Mutating a minibinder against ribosomal protein bS20

Our target was bS20, a protein of the small subunit of the bacterial ribosome. The site in question was a mostly helical surface, rich in lysine and arginine, with a few hydrophobic side chains and a short stretch of loop.

The target sequence: MPQIKSAIKRVKTQNATNKRNASELSKLRTAIKKFKNAVETDSKEDVSKLHLEAVRALDKAASKGLIHKNKAARDKSRLTKLANK

The starting minibinder, 69 residues long: PDEVLDEFVPAQKSIEDAMESIADKLEEMAKGNSKLKEIVEKILDKFDNIEDKLVDIQILIIKFVDALQ

Modelled complex:
Amino acid sequence: MPQIKSAIKRVKTQNATNKRNASELSKLRTAIKKFKNAVETDSKEDVSKLHLEAVRALDKAASKGLIHKNKAARDKSRLTKLANK
Amino acid sequence: PDEVLDEFVPAQKSIEDAMESIADKLEEMAKGNSKLKEIVEKILDKFDNIEDKLVDIQILIIKFVDALQ
């Protein structure tokens, strides 16, 4: 009986993790989009704030293993170039 | 019902791994060439769109599975 309980708990934990990971990836993509939109609309005050938020979201996602560390570093560099245009 | 999500998550990871490998190679090949760097940037923008859509699809699949309960 204990093995059956452990398997059921593990399945429920995996489903919750999948949903949380999907939500966190969506939040990351939203943060990057908000920054890019601020750059495109030349909202300089918002650009600085949204740039920091996107960088923090990239670092957080990489720390959790949701994205490759190389992707996080690449995307941070690309966002910084956009902020300095 | 979980079978669809169990197939989608590994497929999504495989696509993301391929895009990361391609991005690394393209950036290395474009070093020192500003014209190639511009093309690589456009490709990376398209990869970003693909990743965004993959996340959207994953969320929709989760909603579909939840609605079956």

At the outset, the binder's first helix lay against target H68, N70, K71 and R74, while its second ran from target R78 past L25 to K19. All the structures and binding outcomes here were computed, and none was measured in an assay. Each step put mutations into the current lead, meaning the best design so far, and was judged against it.

1. We began with D52R and I59L, both in the second helix. Binder D52 had only grazed target R29 and K33, and binder I59 had just reached target A22 and S26. Predicted binding by the variant trailed that of the starting design. It had no reliable pose to inspect, though an arginine facing basic neighbours may have been repelled.

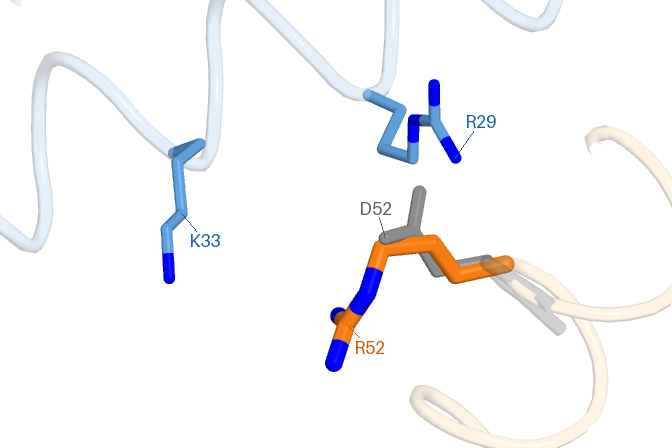
D52R, with the old side chain in gray, the new one in orange, and target R29 and K33 in blue. Only one of the repeated predictions is pictured each time, with dashes for its possible hydrogen bonds; only those that persist from model to model count as bonds in the text.

2. Next came A23G and D52N. In the first helix, A23 had rested against target R74, while D52 lay at the fringe of target R29 and K33. This variant, the prediction said, might well bind far less tightly than the current lead. Its placement was uncertain. Glycine can loosen a helix and asparagine removed a negative charge, so either could have been responsible.

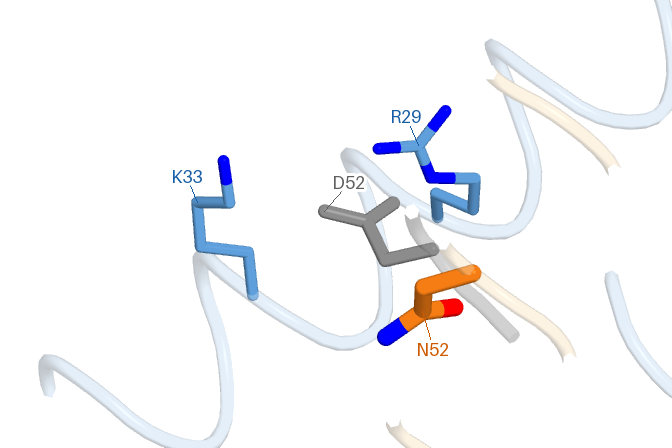
D52N beside target R29 and K33.

3. This step combined D48Y and V55E in the second helix. D48 had formed salt bridges with target K36 and R78, close to the target's acidic D75, and V55 had leaned on target L25. There was reason to expect much weaker binding. No dependable pose emerged, but giving up salt bridges and setting a charge beside a leucine were both plausible costs.

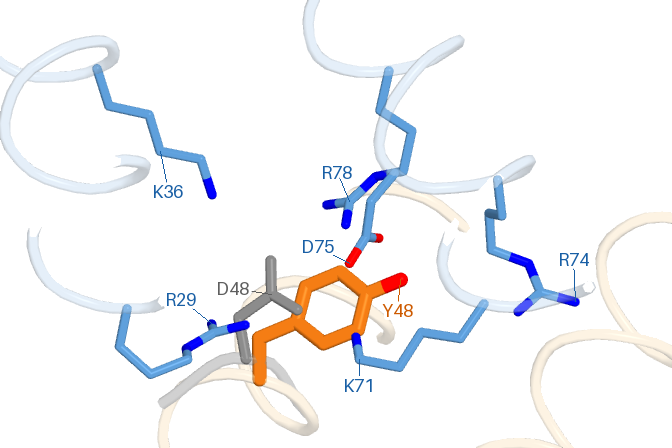
D48Y, laid onto the earlier design's pose, with target K36, D75, R78 and their neighbours.

4. E27V and D45W replaced an acid in each helix. E27 had paired with target R74, and D45 with target R78. With both introduced, what we got was a decline in predicted binding. The valine hardly reached target R74, and the tryptophan settled against target K36 and L82. Apparently the new packing did not repay the loss of the charge pairs.

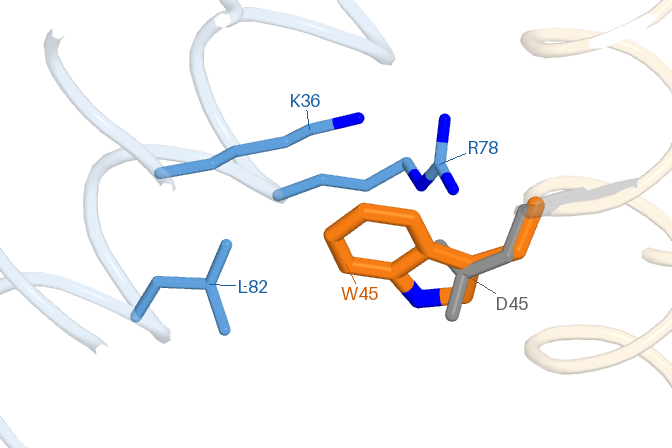
D45W among target K36, R78 and L82.

5. Then came D52E and I62R, both in the second helix. D52 had brushed target R29 and K33, and I62 had lain against target K19. Probably, on the modelling, these left the binder holding the target less tightly. The pose was unresolved, although an arginine next to that lysine could have brought repulsion.

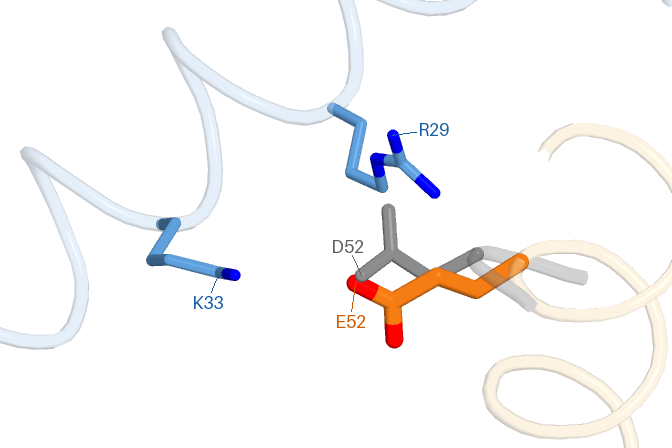
D52E near target R29 and K33.

6. Here the mutations were E20Q and E41S. In the first helix, E20 had touched target H68, N70 and K71, hydrogen-bonded to that lysine's backbone and paired with target R74. In the second, E41 had paired with target R78. Computed binding resembled that of the current lead, which stayed in place. Q20 kept only its packing against target H68, and S41 made no lasting contact, suggesting that these particular salt bridges were dispensable.

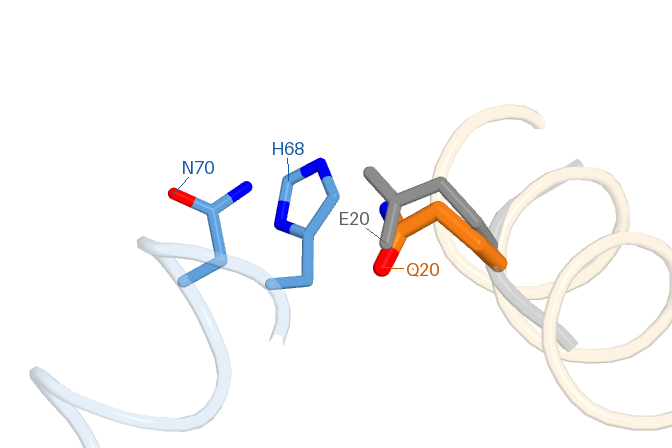
E20Q with target H68 and N70, the old binder laid onto the new pose.

7. A23H and V55I enlarged the alanine against target R74 and the valine against target L25. As modelled, the variant might well bind less tightly than the current lead. Crowding at either spot was conceivable, but there were no trustworthy contacts to explain the result.

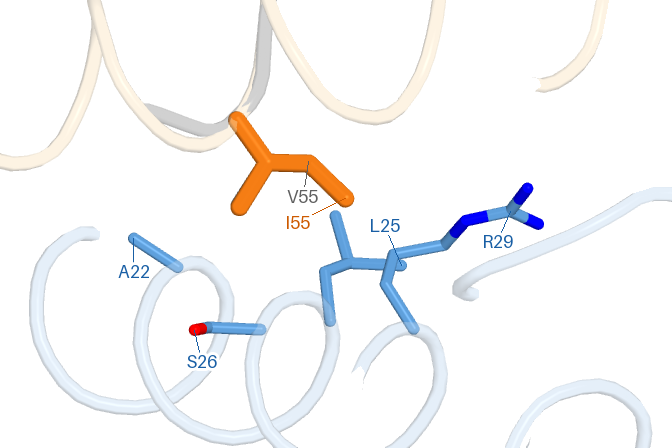
V55I, laid onto the earlier design's pose, near target A22, L25, S26 and R29.

8. E20Q returned, now with D48L. E20 had engaged target H68, N70, K71 and R74, and D48 had bridged to target K36 and R78. The calculation gave reason to expect weaker binding, and offered no clear pose. Since E20Q had been tolerated in step 6, suspicion fell on the loss of charge at binder position 48, though D48L was never tested alone.

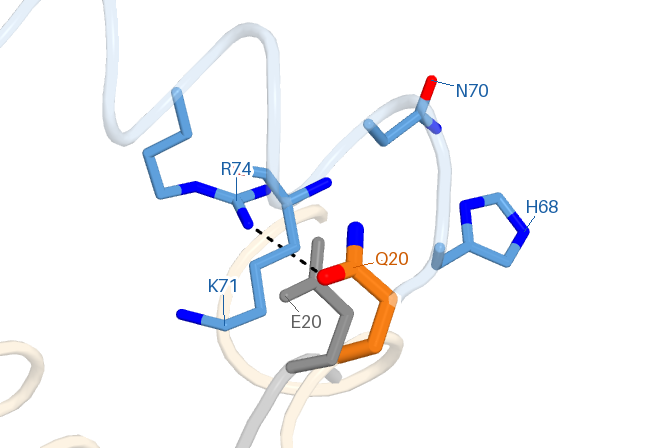
E20Q alongside target H68, N70, K71 and R74.

9. This step paired D6N with L44I. D6, early in the first helix, had made no consistent contact, and L44, in the second, had rested on target R74 and R78. What we got was an improvement in predicted binding, and the variant became the current lead. N6 lay against target Q14 and hydrogen-bonded to target N18, while I44 retained target R74. Elsewhere, binder D24 gained a hydrogen bond to target N70, and binder D17 lost its bond to target H68. A neutral amide may have suited the target's amide-rich patch, but the credit belonged to the pair.

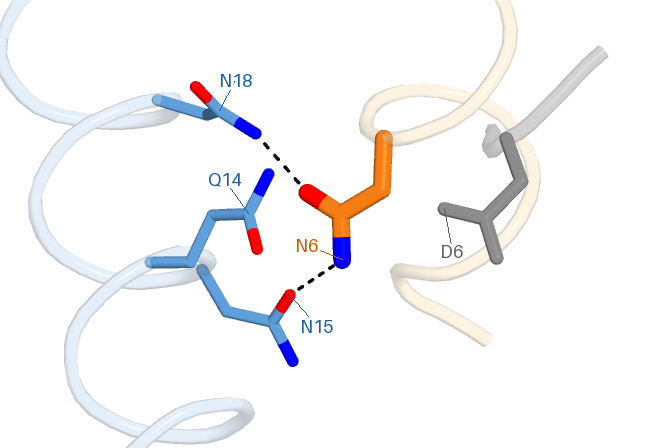
D6N facing target Q14, N15 and N18.

10. With N6 and I44 carried forward, D45E and D52E each lengthened an acid. D45 had paired with target R78, and D52 by now bridged to target R29 and K71, near target D75. In the prediction, these probably left the binder attached far less tightly. No firm pose was available, but with the charges unchanged, side-chain reach seemed a likely issue.

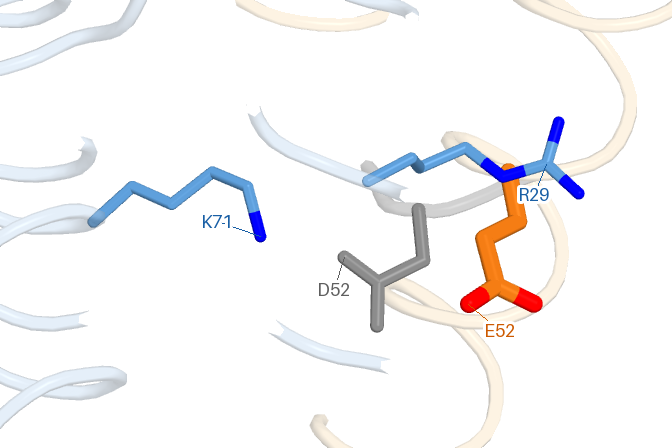
D52E with target R29 and K71.

11. Next were E20D and V55E. E20 had touched target H68 and paired with target R74, and V55 had sat against target L25 and R29. Modelled binding fell behind that of the current lead. The shorter D20 kept the histidine contact but lost its salt bridge, while E55 kept its packing and formed a salt bridge with target R29. That gain perhaps failed to offset having a charge beside target L25.

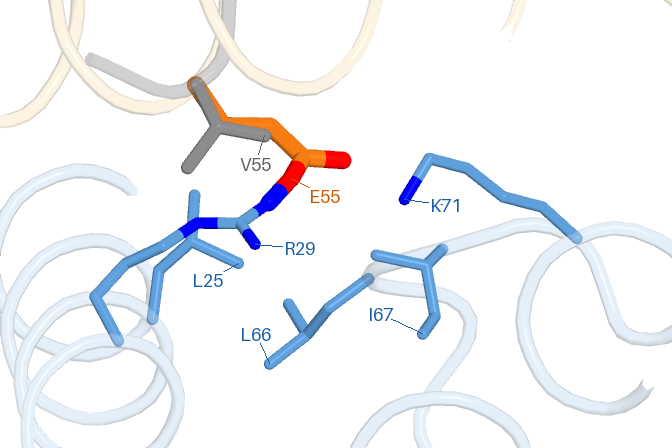
V55E amid target L25, R29, L66, I67 and K71.

12. D2E and M29K both fell in the first helix. D2 had rested against target N15, and binder M29 had no regular partner on the target. By this computation, the variant might well bind much less tightly than the current lead. E2 still touched target N15 and K29 stayed out of contact, so the local picture explained little. Farther off, some contacts formed, but binder D48 lost its salt bridge to target R74 and binder D52 its bridge to target K71, possibly because the helices shifted.

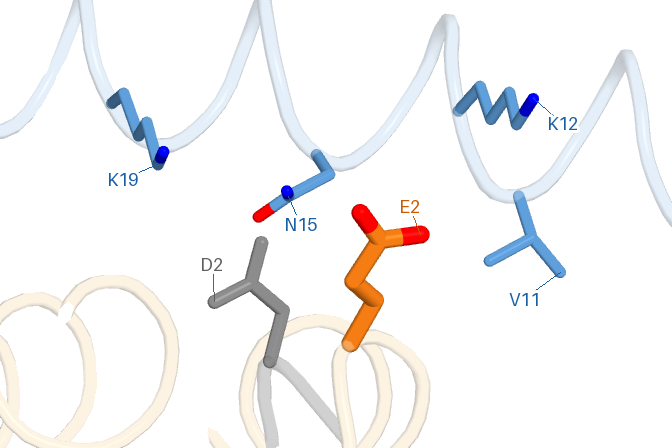
D2E near target V11, K12, N15 and K19.

13. I44L restored the original leucine, together with D52E. I44 had leaned on target R74, and D52 had paired with target R29 and K71. There were grounds to expect weaker binding. L44 reached target R78 again, while E52 still touched target R29 but made its salt bridge with target K33. Binder D48 also lost its bridge to target R74. The longer acid may have disturbed the charge network, although the leucine could have contributed.

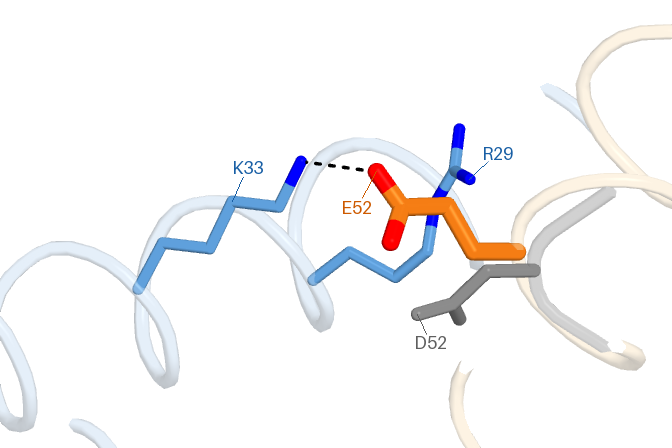
D52E with target R29 and K33, the old binder laid onto the new pose.

14. E51T and V55L sat a turn apart in the second helix. E51 had lain against target K71, and V55 against target L25 and R29. Introducing them brought an improvement in computed binding, and this variant became the current lead. T51 kept the lysine contact, L55 spanned target L25 and I67, and binder D17 regained its hydrogen bond to target H68 as binder D24 lost its bond to target N70. Leucine may have fitted the hydrophobic patch better, but its effect was not separated from the threonine's.

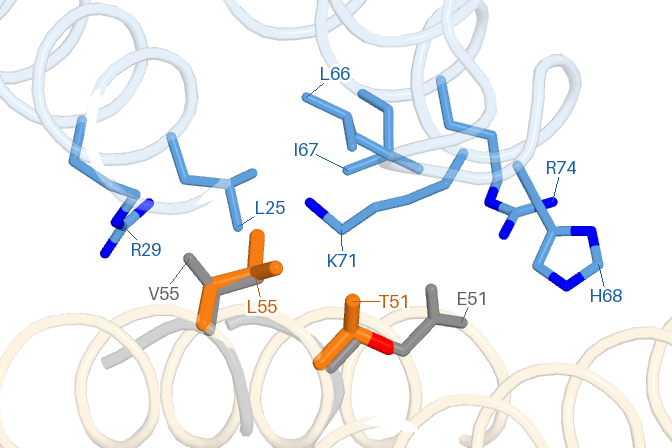
V55L and E51T with target L25, I67, K71 and surrounding residues.

15. On that background came E20D and I59L. E20 had contacted target H68 and R74, and I59 now nestled against target L25, S26 and R29. Probably, as modelled, the binder held on just as tightly, and the current lead was kept. D20 traded the salt bridge for a hydrogen bond to target H68. L59 added target A22, while binder L55 and I62 each lost some packing, so gains and losses may have cancelled.

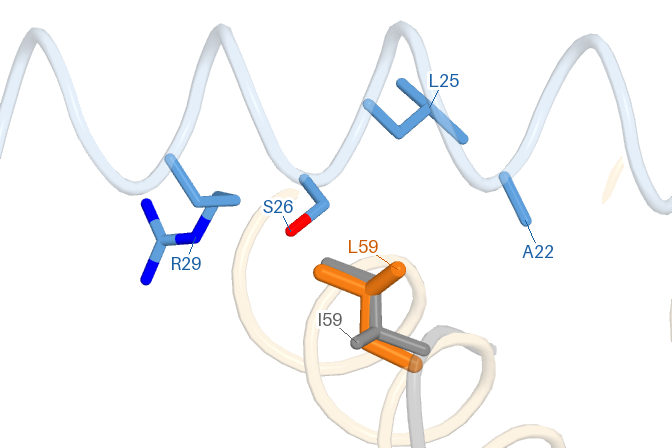
I59L against target A22, L25, S26 and R29.

16. L55V was then combined with I59L. L55 had touched target L25 and I67, and I59 had touched target L25, S26 and R29. Predicted binding was much like that of the current lead, so neither mutation was adopted. V55 lay on target L25 and R29, and L59 on target A22 and S26. The patch seemed to accept different branched hydrophobic residues, which cautioned against crediting L55 alone for step 14.

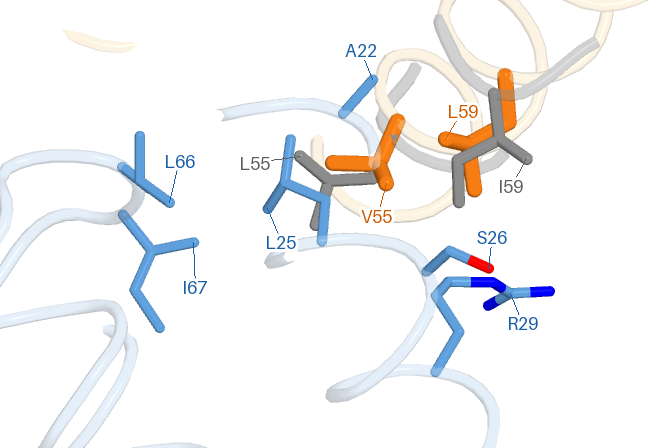
I59L and L55V near target A22, L25, S26, R29, L66 and I67.

17. T51E and I59G changed the threonine resting on target K71 and the isoleucine covering target L25, S26 and R29. The prediction was that this variant might well bind far less tightly than the current lead. E51 still touched the lysine, but G59 scarcely reached target R29, and binder D52 lost its salt bridge to that arginine. Earlier leads had carried E51, so removing the isoleucine side chain was the likelier main cause.

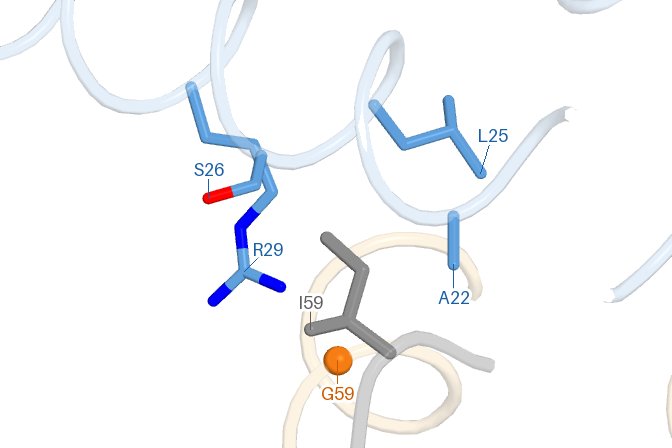
I59G opposite target A22, L25, S26 and R29.

The best design overall came from step 14. It carried D6N, L44I, E51T and V55L, had a confidently modelled interface, and was predicted to bind far better than the starting design.

Its sequence: PDEVLNEFVPAQKSIEDAMESIADKLEEMAKGNSKLKEIVEKIIDKFDNITDKLLDIQILIIKFVDALQ

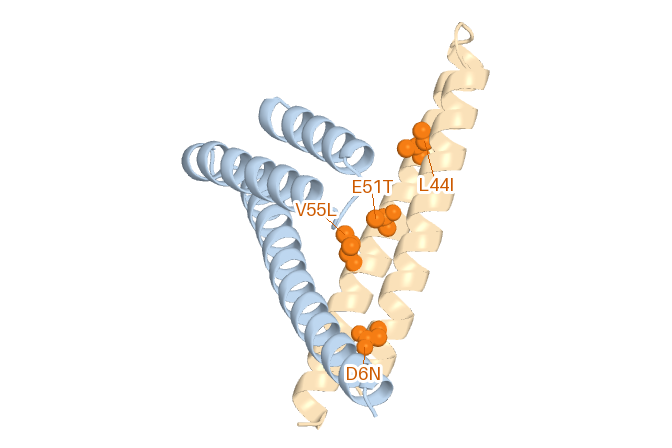
The whole final complex, with the target in pale blue, the binder in pale orange and the side chains that differ from the start as orange spheres.

So what did this target want from a binder? Because mutations came in pairs, each preference remained an inference. Along the second helix, the predictions favored short acids facing the basic surface: binder D45 at target R78, D48 at target R74 and R78, and D52 at target R29 and K71, with binder D56 also pairing with target R29. Beside these, they favored branched hydrophobic residues at binder positions 55, 59 and 62, covering target K19, A22, L25 and I67. Binder I44 and T51 supplied compact packing against target R74 and K71.

On the first helix, the favored design offered polar partners, with D2 and N6 hydrogen-bonding to the patch at target N15 and N18, and D17 to target H68. Binder positions 20 and 41 appeared more forgiving.

As for what to avoid, every variant that replaced binder A23, D45, D48 or D52 was predicted to bind less well, even when aspartate merely became glutamate. So were those with a charge at binder position 55 or 62, glycine at 59, or D2E together with M29K. Above all, the predictions favored keeping the aspartates short and the hydrophobic patch beside them covered.